# Antibody substitutions at the surface of a phage BRCT domain

The target was a BRCT domain-containing protein from an unclassified member of the Caudoviricetes, and the sequence used may represent just one domain of it.

Target sequence: MTDVLSTPHIFKGKYIAITGVFELYTRYELQRAIKQLGGRVATVIDKRISFLLAGDDPGRRLVEAQRFGIRIVREDELIHLLGLKGHVSEIKTPDRQDP

The binder was an antibody Fv, numbered here sequentially along each chain rather than by an antibody scheme.

Starting design: VH: EVQLVQSGGGLVKPGGSLRLSCAASGITLSDYRMSWVRQAPGKGLEWVSVIKDADRTKYADSVKGRFTISRDNSKNTLYLQMNSLRAEDTAVYYCARFYSGPDLYGAFDYWGQGTLVTVSS VL: DIQMTQSPSSLSASVGDRVTITCRASQSVKYFLNWYQQKPGKAPKLLIYAASNLQSGVPSRFSGSGSETEFTLTISSLHPDDFATYYCQQLVLSPPVTFGQGTKVEIK

Here is the predicted structure of the unmutated complex.
């Protein structure tokens, strides 16, 4: 199967920040997923951020993101976004060791 | 290669205590959710506990208040402290990595070899 | 807690047979259901995740289907290596993870 006709994932080329604690994902798993989908993990909340992935207890980062008008993505929506087809064959369970 | 090597099992009297250990190699434990899952002799699998980001924990109702999951990141080791043990806690205890990624909703993809705990008078 | 009920509890089959195992949840788990294989004295091994997705390295004779409350694991042509106990396992974001009681597949 060729990827020529695939639509790029919504995270591709985007800056994405993470805050809070998730039920299904760790921060590390989300960081890897973002990178595998062509996005960039941001450590600072500013106007460059396209999405803030917000779990439980999001703290000050949620308030900061709201000030910038950044789209807030909660875990149920995140699960949908990570499960979008078109890139499933390119996304693998971490093999054996951390980078 | 990921390996989860368990230790700390044995025979203990009701009301006693025991600590199980699960030493990991090939992964950094603090990057993942880690769980304990047990299996009583001749029975099925029962989830016991999980430790997640920020050392948040959850427990099965059958062990709440008696068991404590923890980890030591400097030793890359997961622990289960079991207090006030009962005969029904007799089981093989497995540590397991709970992994989630794109399109994967969570599953136990790596397991330790299992450690037998026998609670008997 | 969500109760997971597998049927049958055990079955006898010959190499080459098509084997079907079902798993029923007491309430909807959407597609958040995994299947594991366990051989005596060994830890469980992940076969199927999210109802129908084959884990890496699992032979294509294994398949999963279903959603909500009814799920099926199928082995299209049983191999000697497939004689084992199979467990379903639900995952819902809030409640504890629960497993079915297991289905033992034995040689006839």
């Amino acid at each position: 199967m060729t990827d020529v006709l695939s639509t790029p994932h919504i995270f591709k080329g985007k800056y994405i920040a993470i805050t809070g604690v998730f039920e299904l994902y760790t921060r590390y798993e989300l960081q890897r997923a973002i990178k595998q989908l062509g996005g960039r993990v941001a450590t600072v909340i500013d106007k460059r951020i396209s999405f803030l992935l917000a779990g439980d207890d999001p703290g000050r980062r949620l308030v900061e993101a709201q000030r910038f008008g950044i789209r807030i993505v909660r875990e149920d929506e995140l699960i949908h976004l990570l499960g979008l087809k078109g890139h499933v064959s390119e996304i693998k369970t971490p093999d054996r060791q951390d980078p | 290669e990921v390996q989860l090597v368990q230790s700390g099992g044995g025979l203990v009297k009701p009301g006693g205590s025991l600590r199980l250990s699960c030493a990991a190699s090939g992964i950094t434990l603090s990057d993942y959710r880690m769980s304990w899952v047990r299996q009583a002799p001749g029975k099925g699998l029962e989830w016991v506990s999980v430790i997640k980001d920020a050392d948040r924990t959850k427990y099965a109702d059958s062990v709440k208040g008696r068991f404590t999951i923890s980890r030591d990141n400097s030793k890359n080791t997961l622990y289960l402290q079991m207090n006030s043990l009962r005969a029904e806690d007799t089981a093989v205890y497995y540590c397991a990595r709970f992994y989630s990624g794109p399109d994967l909703y969570g599953a136990f993809d790596y397991w330790g070899q299992g450690t037998l705990v026998t609670v008997s008078s | 807690d969500i109760q997971m009920t597998q049927s049958p509890s055990s079955l006898s089959a010959s190499v080459g047979d098509r084997v079907t195992i079902t798993c029923r949840a007491s309430q909807s788990v959407k597609y958040f259901l995994n299947w594991y294989q366990q051989k005596p004295g060994k830890a469980p091994k992940l076969l199927i995740y999210a109802a129908s997705n084959l884990q890496s390295g699992v032979p294509s004779r294994f398949s999963g289907s279903g959603s909500e409350t009814e799920f099926t694991l199928t082995i299209s042509s049983l191999h000697p290596d497939d004689f084992a106990t199979y467990y379903c396992q639900q995952l819902v974001l809030s409640p504890p993870v629960t497993f079915g009681q297991g289905t033992k597949v034995e040689i006839k």

The site centred on a target loop running from Val21 to Thr26 and the helix that follows it, which carries Arg27, Tyr28, Glu29 and Ala33. Asp56 and Asp57 lay on one flank, and a helix bearing Ile79 on the other. In the starting design, the heavy-chain CDR1 lay against Tyr28 and Glu29, basic side chains from its CDR2 met Glu23 and Asp57, and the CDR3 loops of both chains gathered around Leu24.

All structures described here were computed, and every gain, loss or unchanged result is likewise an estimate rather than a measurement.

## Contacts along the target loop and helix

The first mutant combined heavy-chain Gly101 to Asp, light-chain Tyr31 to Phe and light-chain Leu91 to Ser, and it ranked worse than the starting design. Gly101 had only grazed the target's Tyr25, and Asp found no stable partner. Light-chain residue 31 traded a faint contact with the target's Ile79 for packing against His87, while Ser91 lost the contact that leucine had made with the target's Leu24. The binder shifted, also separating heavy-chain Phe98 from Leu24 and light-chain Leu93 from Ile79. Thinner hydrophobic packing may have been the cost, but no single substitution could be blamed.

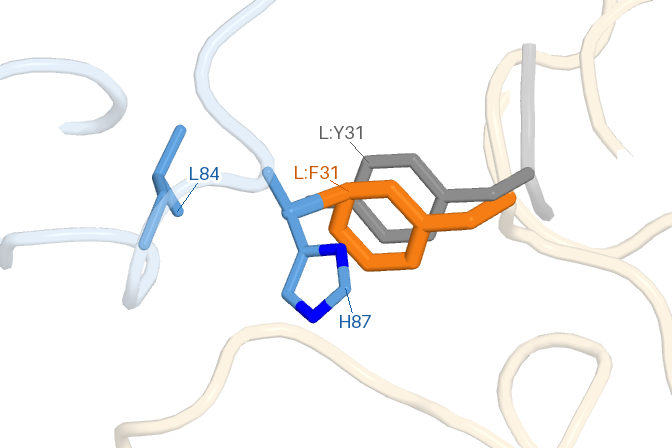
Light-chain Tyr31 to Phe near target Leu84 and His87, with the old binder laid onto the new pose, the old side chain in gray, the new one in orange and target residues in blue. Dashes in these pictures mark polar contacts in a single prediction; a bond that most other predictions lack is treated as absent in the text.

With heavy-chain Lys58 to Tyr, heavy-chain Arg97 to Ser and light-chain Leu93 to Lys, the modelled interface deteriorated severely. Lys58 had formed a salt bridge with the target's Glu23, which tyrosine cannot reproduce, and Leu93 had rested against the target's Leu24 and Ile79. Arg97 had no lasting target contact, though it may have supported the base of CDR3. The mutant could not be placed reliably on the target, leaving these possible causes unresolved.

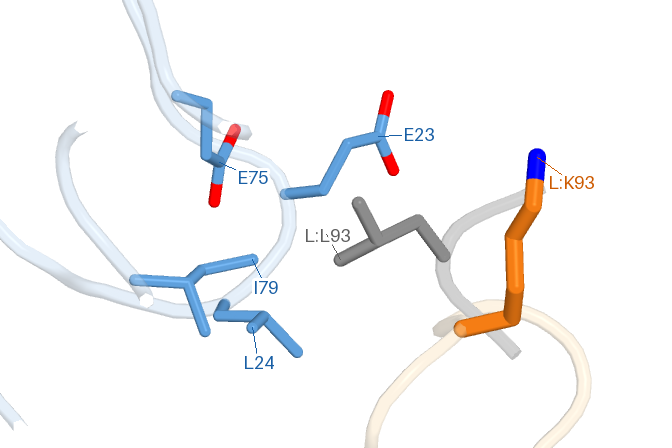
Light-chain Leu93 to Lys, with target Glu23, Leu24, Glu75 and Ile79.

Heavy-chain Tyr32 to Ser, made alone, was predicted to be harmful. The CDR1 tyrosine had lain against the target's Tyr28 and Glu29, whereas the much smaller serine only brushed Thr26. The binder moved, and neighbouring heavy-chain Asp31 lost both its backbone hydrogen bond to Thr26 and its packing on Tyr28. New contacts with the target's Glu23, including a salt bridge from heavy-chain Arg33, did not compensate. The ring therefore seemed to help seat CDR1 against the helix.

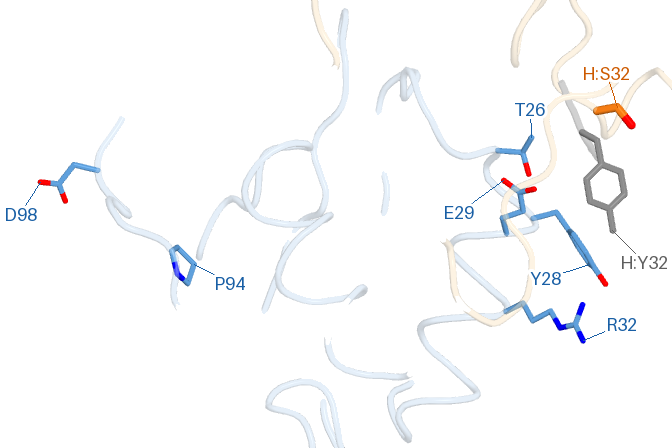
Heavy-chain Tyr32 to Ser, with target Thr26, Tyr28, Glu29 and Arg32.

A mutant carrying heavy-chain Asp53 to Leu, Tyr105 to Trp and Tyr110 to Ser ranked far worse. Asp53 in CDR2 had sat against the target's Thr26 and hydrogen-bonded to the backbone of Arg27. A carboxylate suits the exposed amides at the start of a helix, and a leucine side chain cannot accept such a bond. Tyr105 had packed against the target's Leu24 and Ile79, while Tyr110 made no regular contact. No dependable pose emerged, so the lost hydrogen bond remained only one candidate explanation. The starting design was still the current lead.

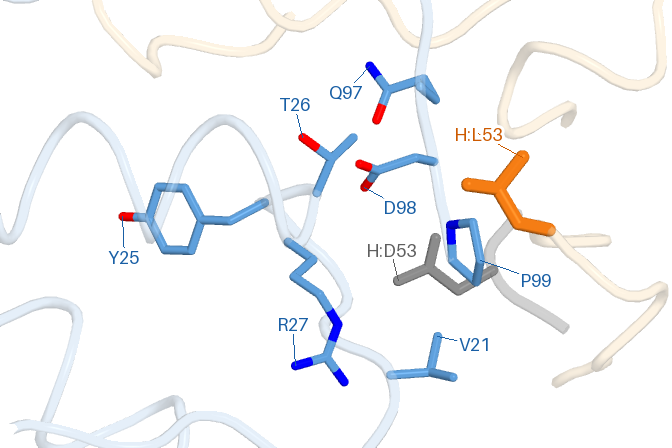
Heavy-chain Asp53 to Leu, with target residues including Val21, Tyr25, Thr26 and Arg27.

## Heavy-chain CDR3 and the light-chain rim

The modelled interface improved with heavy-chain Leu104 to Ile. Leucine had made marginal contact with the target's Tyr25, isoleucine made no persistent contact, and heavy-chain Phe98 stopped packing on the target's Leu24. These contacts did not explain the gain, although a beta-branched residue might have altered the preferred shape of CDR3. This mutant became the current lead, and Ile104 was carried forward.

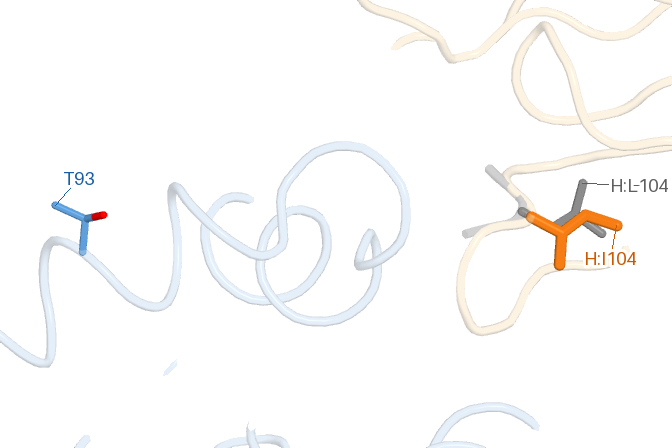
Heavy-chain Leu104 to Ile, with target Thr93.

Heavy-chain Ser100 to Phe was predicted to be very harmful. This CDR3 serine had hydrogen-bonded to the backbone of the target's Leu24, nestled against Leu24 and Tyr25, and used its own backbone to bond with Glu29. Phenylalanine has no hydroxyl and was probably too large for so close a fit. The mutant had no convincing placement on the target.

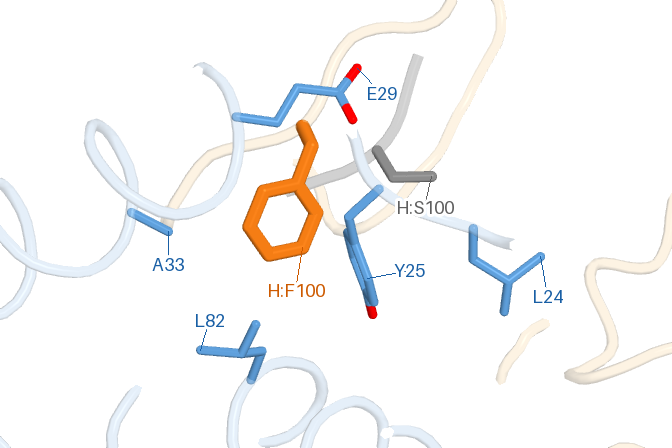
Heavy-chain Ser100 to Phe, with target Leu24, Tyr25, Glu29, Ala33 and Leu82.

Light-chain Asn53 to Asp ranked about level with the current lead and was not kept. The CDR2 asparagine had no consistent target contact, and aspartate just reached the target's Lys85. The charges were complementary, but a glancing encounter at the rim apparently added little.

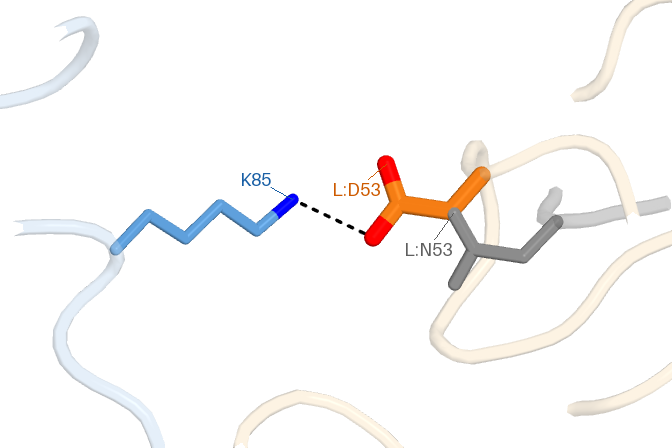
Light-chain Asn53 to Asp, with target Lys85.

When heavy-chain Ser100 was changed to Pro, the modelled interface deteriorated sharply, and no credible pose remained. Proline lacks both the hydroxyl suited to the target's Leu24 backbone and the amide hydrogen that could bond to Glu29, and it restricts the loop's shape. Since a compact ring fared as poorly as a bulky one, the position appeared to need serine's hydrogen bonding as well as a close fit.

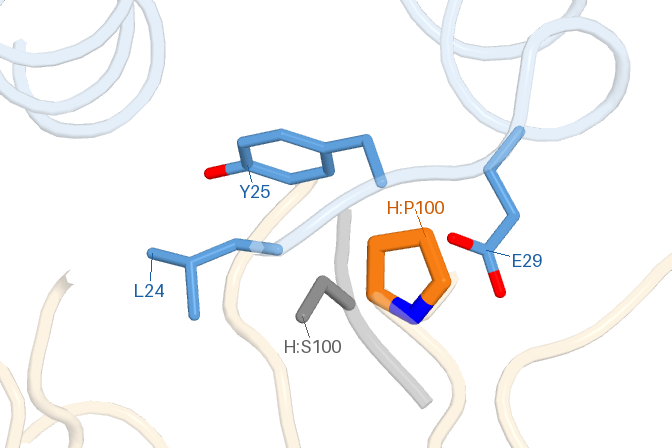
Heavy-chain Ser100 to Pro, with target Leu24, Tyr25 and Glu29.

Light-chain Tyr31 to Phe, this time alone, was predicted to be harmless but was not adopted. In the current lead, the CDR1 tyrosine only skimmed the target's Gly83. Phenylalanine made no stable contact, and light-chain Leu93 lost its packing on the target's Glu75. The hydroxyl seemed dispensable, which suggested that the first mutant had suffered from its other substitutions or from their combination.

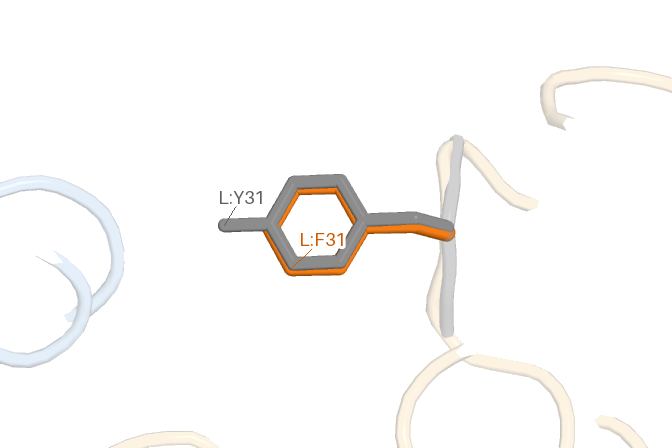
Light-chain Tyr31 to Phe, with the old binder laid onto the new pose and no target residue near enough to draw.

Next door, light-chain Phe32 to Tyr left the ranking essentially unchanged, and the current lead stayed. Both rings packed against the target's Ile79. The aromatic surface presumably supplied that contact, and the added hydroxyl found no target partner.

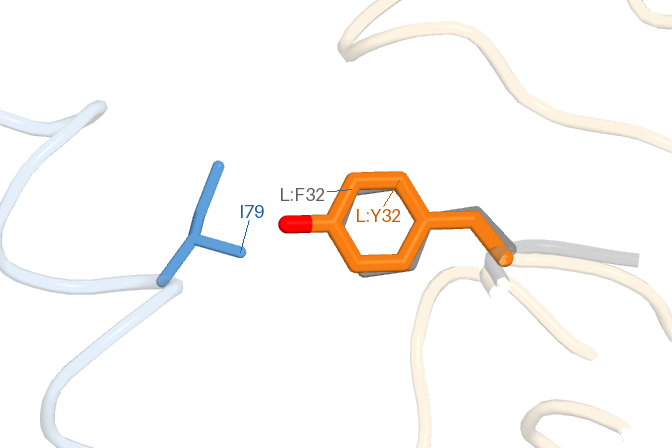
Light-chain Phe32 to Tyr, with target Ile79.

Light-chain Asn53 to Pro was predicted to be neutral and was also set aside. Neither residue engaged the target steadily. Elsewhere, heavy-chain Asp103 gained a salt bridge with the target's Lys85, without lifting the ranking. Tolerance of both aspartate and proline suggested that the interface asked little of light-chain position 53.

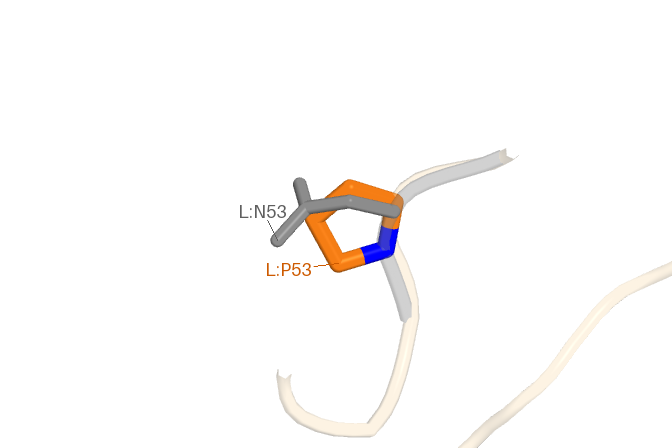
Light-chain Asn53 to Pro, with the old binder laid onto the new pose and no target residue within drawing range.

## Heavy-chain CDR1 against the target helix

Heavy-chain Tyr32 to Asp ranked much worse than the current lead and yielded no trustworthy pose. The substitution removed the ring that had covered the target's Tyr28 and Glu29. It also put a negative charge where Glu29 could repel it, which may have compounded the lost packing.

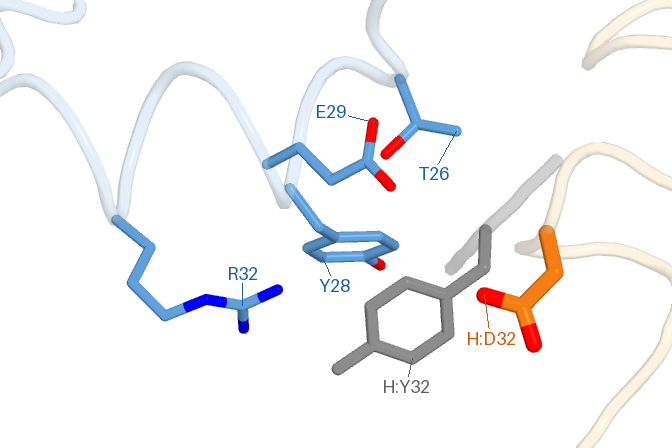
Heavy-chain Tyr32 to Asp, with target Thr26, Tyr28, Glu29 and Arg32.

For heavy-chain Tyr32 to Leu, the prediction was strongly harmful, again with no reliable placement. Leucine is uncharged and hydrophobic, so neither charge repulsion nor added polarity could account for all the losses here. Serine, aspartate and leucine all lack tyrosine's long, flat side chain, and that shape was probably what suited the target's Tyr28 and Glu29. The role of the tyrosine hydroxyl was not tested separately.

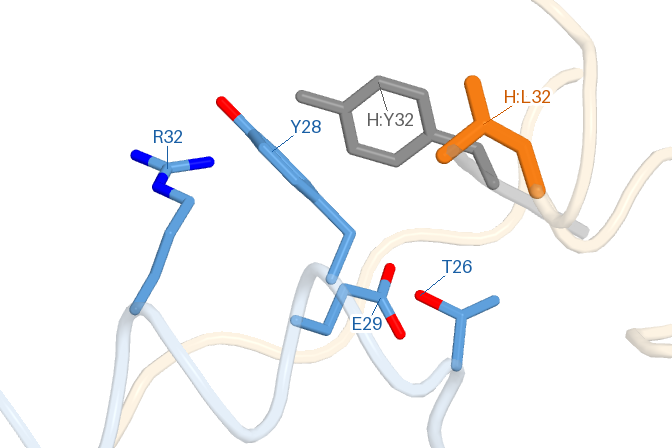
Heavy-chain Tyr32 to Leu, with the variant laid onto the earlier design's pose beside target Thr26, Tyr28, Glu29 and Arg32.

Heavy-chain Asp31 to Leu left the modelled interface about as good as before, and the current lead was retained. Like aspartate, leucine packed against the target's Tyr28 and formed a backbone hydrogen bond to Thr26. Because that bond came from the binder's main chain, it could plausibly survive a large change in side-chain chemistry.

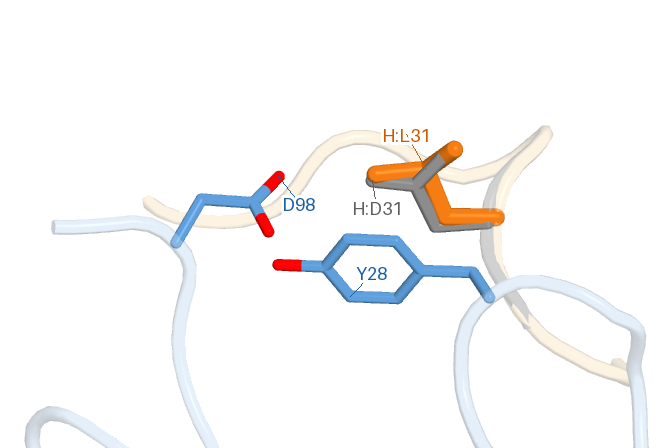
Heavy-chain Asp31 to Leu, with the old binder laid onto the new pose beside target Tyr28 and Asp98.

## Around the target's Glu23 and Leu24

Together, heavy-chain Phe98 to Leu, heavy-chain Tyr105 to Pro and light-chain Val92 to Gly were predicted to be helpful. Residue 98 grazed the target's Glu29 both before and after. Tyr105 had packed against the target's Leu24 and Ile79 and hydrogen-bonded to the Gly83 backbone, whereas proline only brushed Leu24 and Tyr25. Gly92 came lightly against Leu24, where valine had made no steady contact.

The binder settled into a shifted pose. Heavy-chain Lys58 and light-chain Leu93 gained packing on the target's Glu23, and heavy-chain Pro102 reached Gln36, while heavy-chain Tyr99 left Glu29. Smaller side chains may have allowed a better overall seating, though none could be credited individually. All three substitutions were carried forward in what became the current lead.

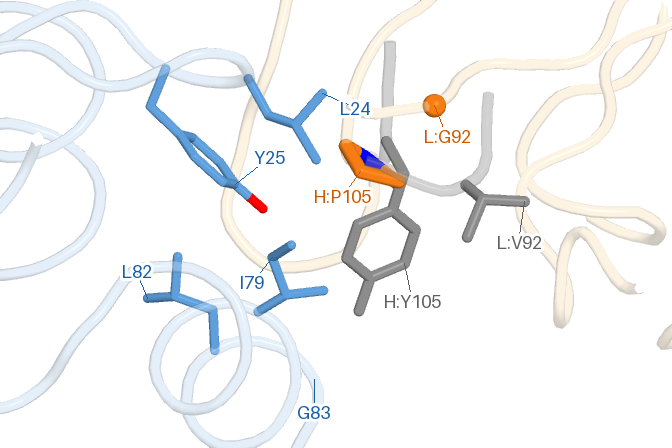
Heavy-chain Tyr105 to Pro and light-chain Val92 to Gly, with target Leu24, Tyr25, Ile79, Leu82 and Gly83.

Heavy-chain Lys52 to Ile ranked neither better nor worse and was not retained. The CDR2 lysine's salt bridge with the target's Glu23 gave way to faint contacts with Val21, Phe22 and Glu23. Heavy-chain Arg56 gained packing on the target's Asp56, as did heavy-chain Pro105 on Leu24. The bridge may have been expendable because heavy-chain Lys58 still paired with Glu23.

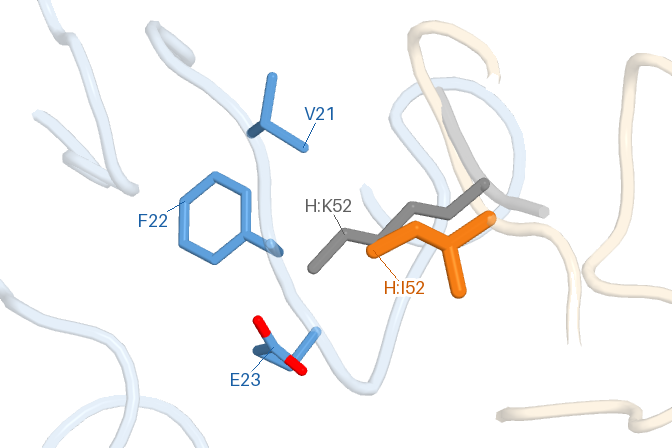
Heavy-chain Lys52 to Ile, with target Val21, Phe22 and Glu23.

Light-chain Leu93 to Arg was predicted to be harmless, and the current lead did not change. Leucine had rested on the target's Glu23 and Leu24, while arginine held no contact, despite the acidic residue nearby. This packing seemed optional in the shifted pose. The result also cautioned against blaming the earlier Leu93 to Lys substitution for its mutant's decline, although the backgrounds differed.

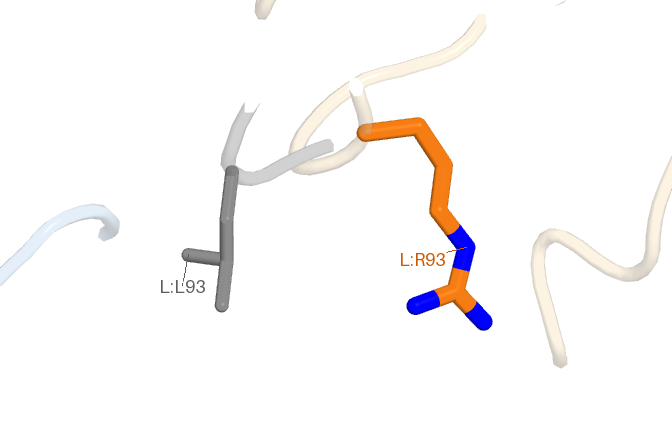
Light-chain Leu93 to Arg, with the old binder laid onto the new pose and no target residue close enough to show.

With light-chain Leu91 to Tyr, the modelled interface held about even, and the substitution was not kept. Tyrosine lost leucine's contact with the target's Leu24, and heavy-chain Lys58 and light-chain Leu93 stopped packing on Glu23. The contacts did not explain why these losses cost so little. They did weaken the idea that Ser91's separation from Leu24 was enough to account for the first mutant's result.

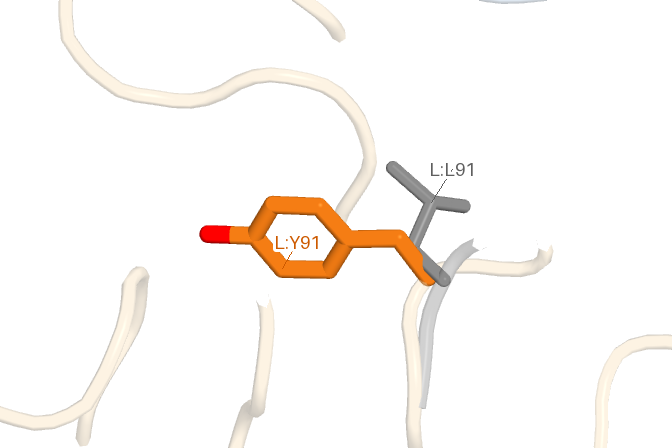
Light-chain Leu91 to Tyr, with the old binder laid onto the new pose and no target residue near enough to appear.

## The resulting interface

The best design overall carried heavy-chain Phe98 to Leu, Leu104 to Ile and Tyr105 to Pro, together with light-chain Val92 to Gly. It ranked better than the start, and its interface was predicted with confidence.

Final design: VH: EVQLVQSGGGLVKPGGSLRLSCAASGITLSDYRMSWVRQAPGKGLEWVSVIKDADRTKYADSVKGRFTISRDNSKNTLYLQMNSLRAEDTAVYYCARLYSGPDIPGAFDYWGQGTLVTVSS VL: DIQMTQSPSSLSASVGDRVTITCRASQSVKYFLNWYQQKPGKAPKLLIYAASNLQSGVPSRFSGSGSETEFTLTISSLHPDDFATYYCQQLGLSPPVTFGQGTKVEIK

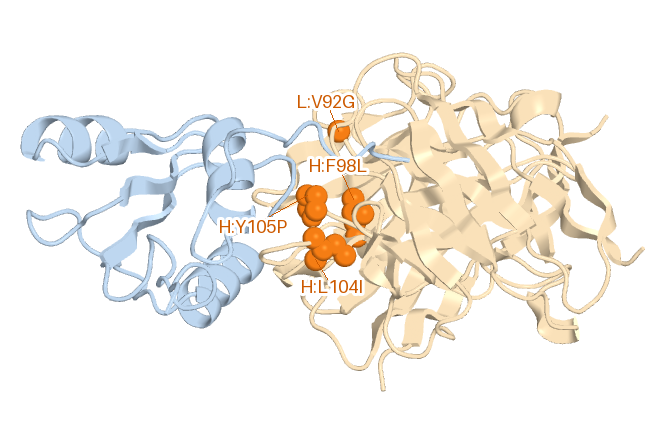
The whole final complex, with the target in pale blue, the binder in pale orange and side chains that differ from the start as orange spheres.

## What the target asks of a binder

The predictions favored a binder anchored on the target's stretch from Glu23 to Glu29. The clearest preferences were for tyrosine at heavy-chain 32, lying against Tyr28 and Glu29, and serine at heavy-chain 100, hydrogen-bonding with the Leu24 backbone and Glu29. Smaller, non-aromatic residues at the former and bulk or proline at the latter were the changes to avoid.

The best model also used heavy-chain Arg33 against the Glu23 and Leu24 backbone, Asp53 against the Arg27 backbone, Lys58 against Glu23, and Arg56 against Asp56 and Asp57. None was changed alone, so keeping these polar and charged side chains was a precaution rather than a demonstrated need.

Heavy-chain 31 and 52 and light-chain 31, 53, 91 and 93 each tolerated a single substitution, and either phenylalanine or tyrosine at light-chain 32 served to cover Ile79. The predicted gains came from the CDR3 loops, through isoleucine at heavy-chain 104 and the combined set of heavy-chain Leu98, heavy-chain Pro105 and light-chain Gly92. The predictions thus favored adjusting the shape of those loops while preserving the close contacts of heavy-chain Tyr32 and Ser100.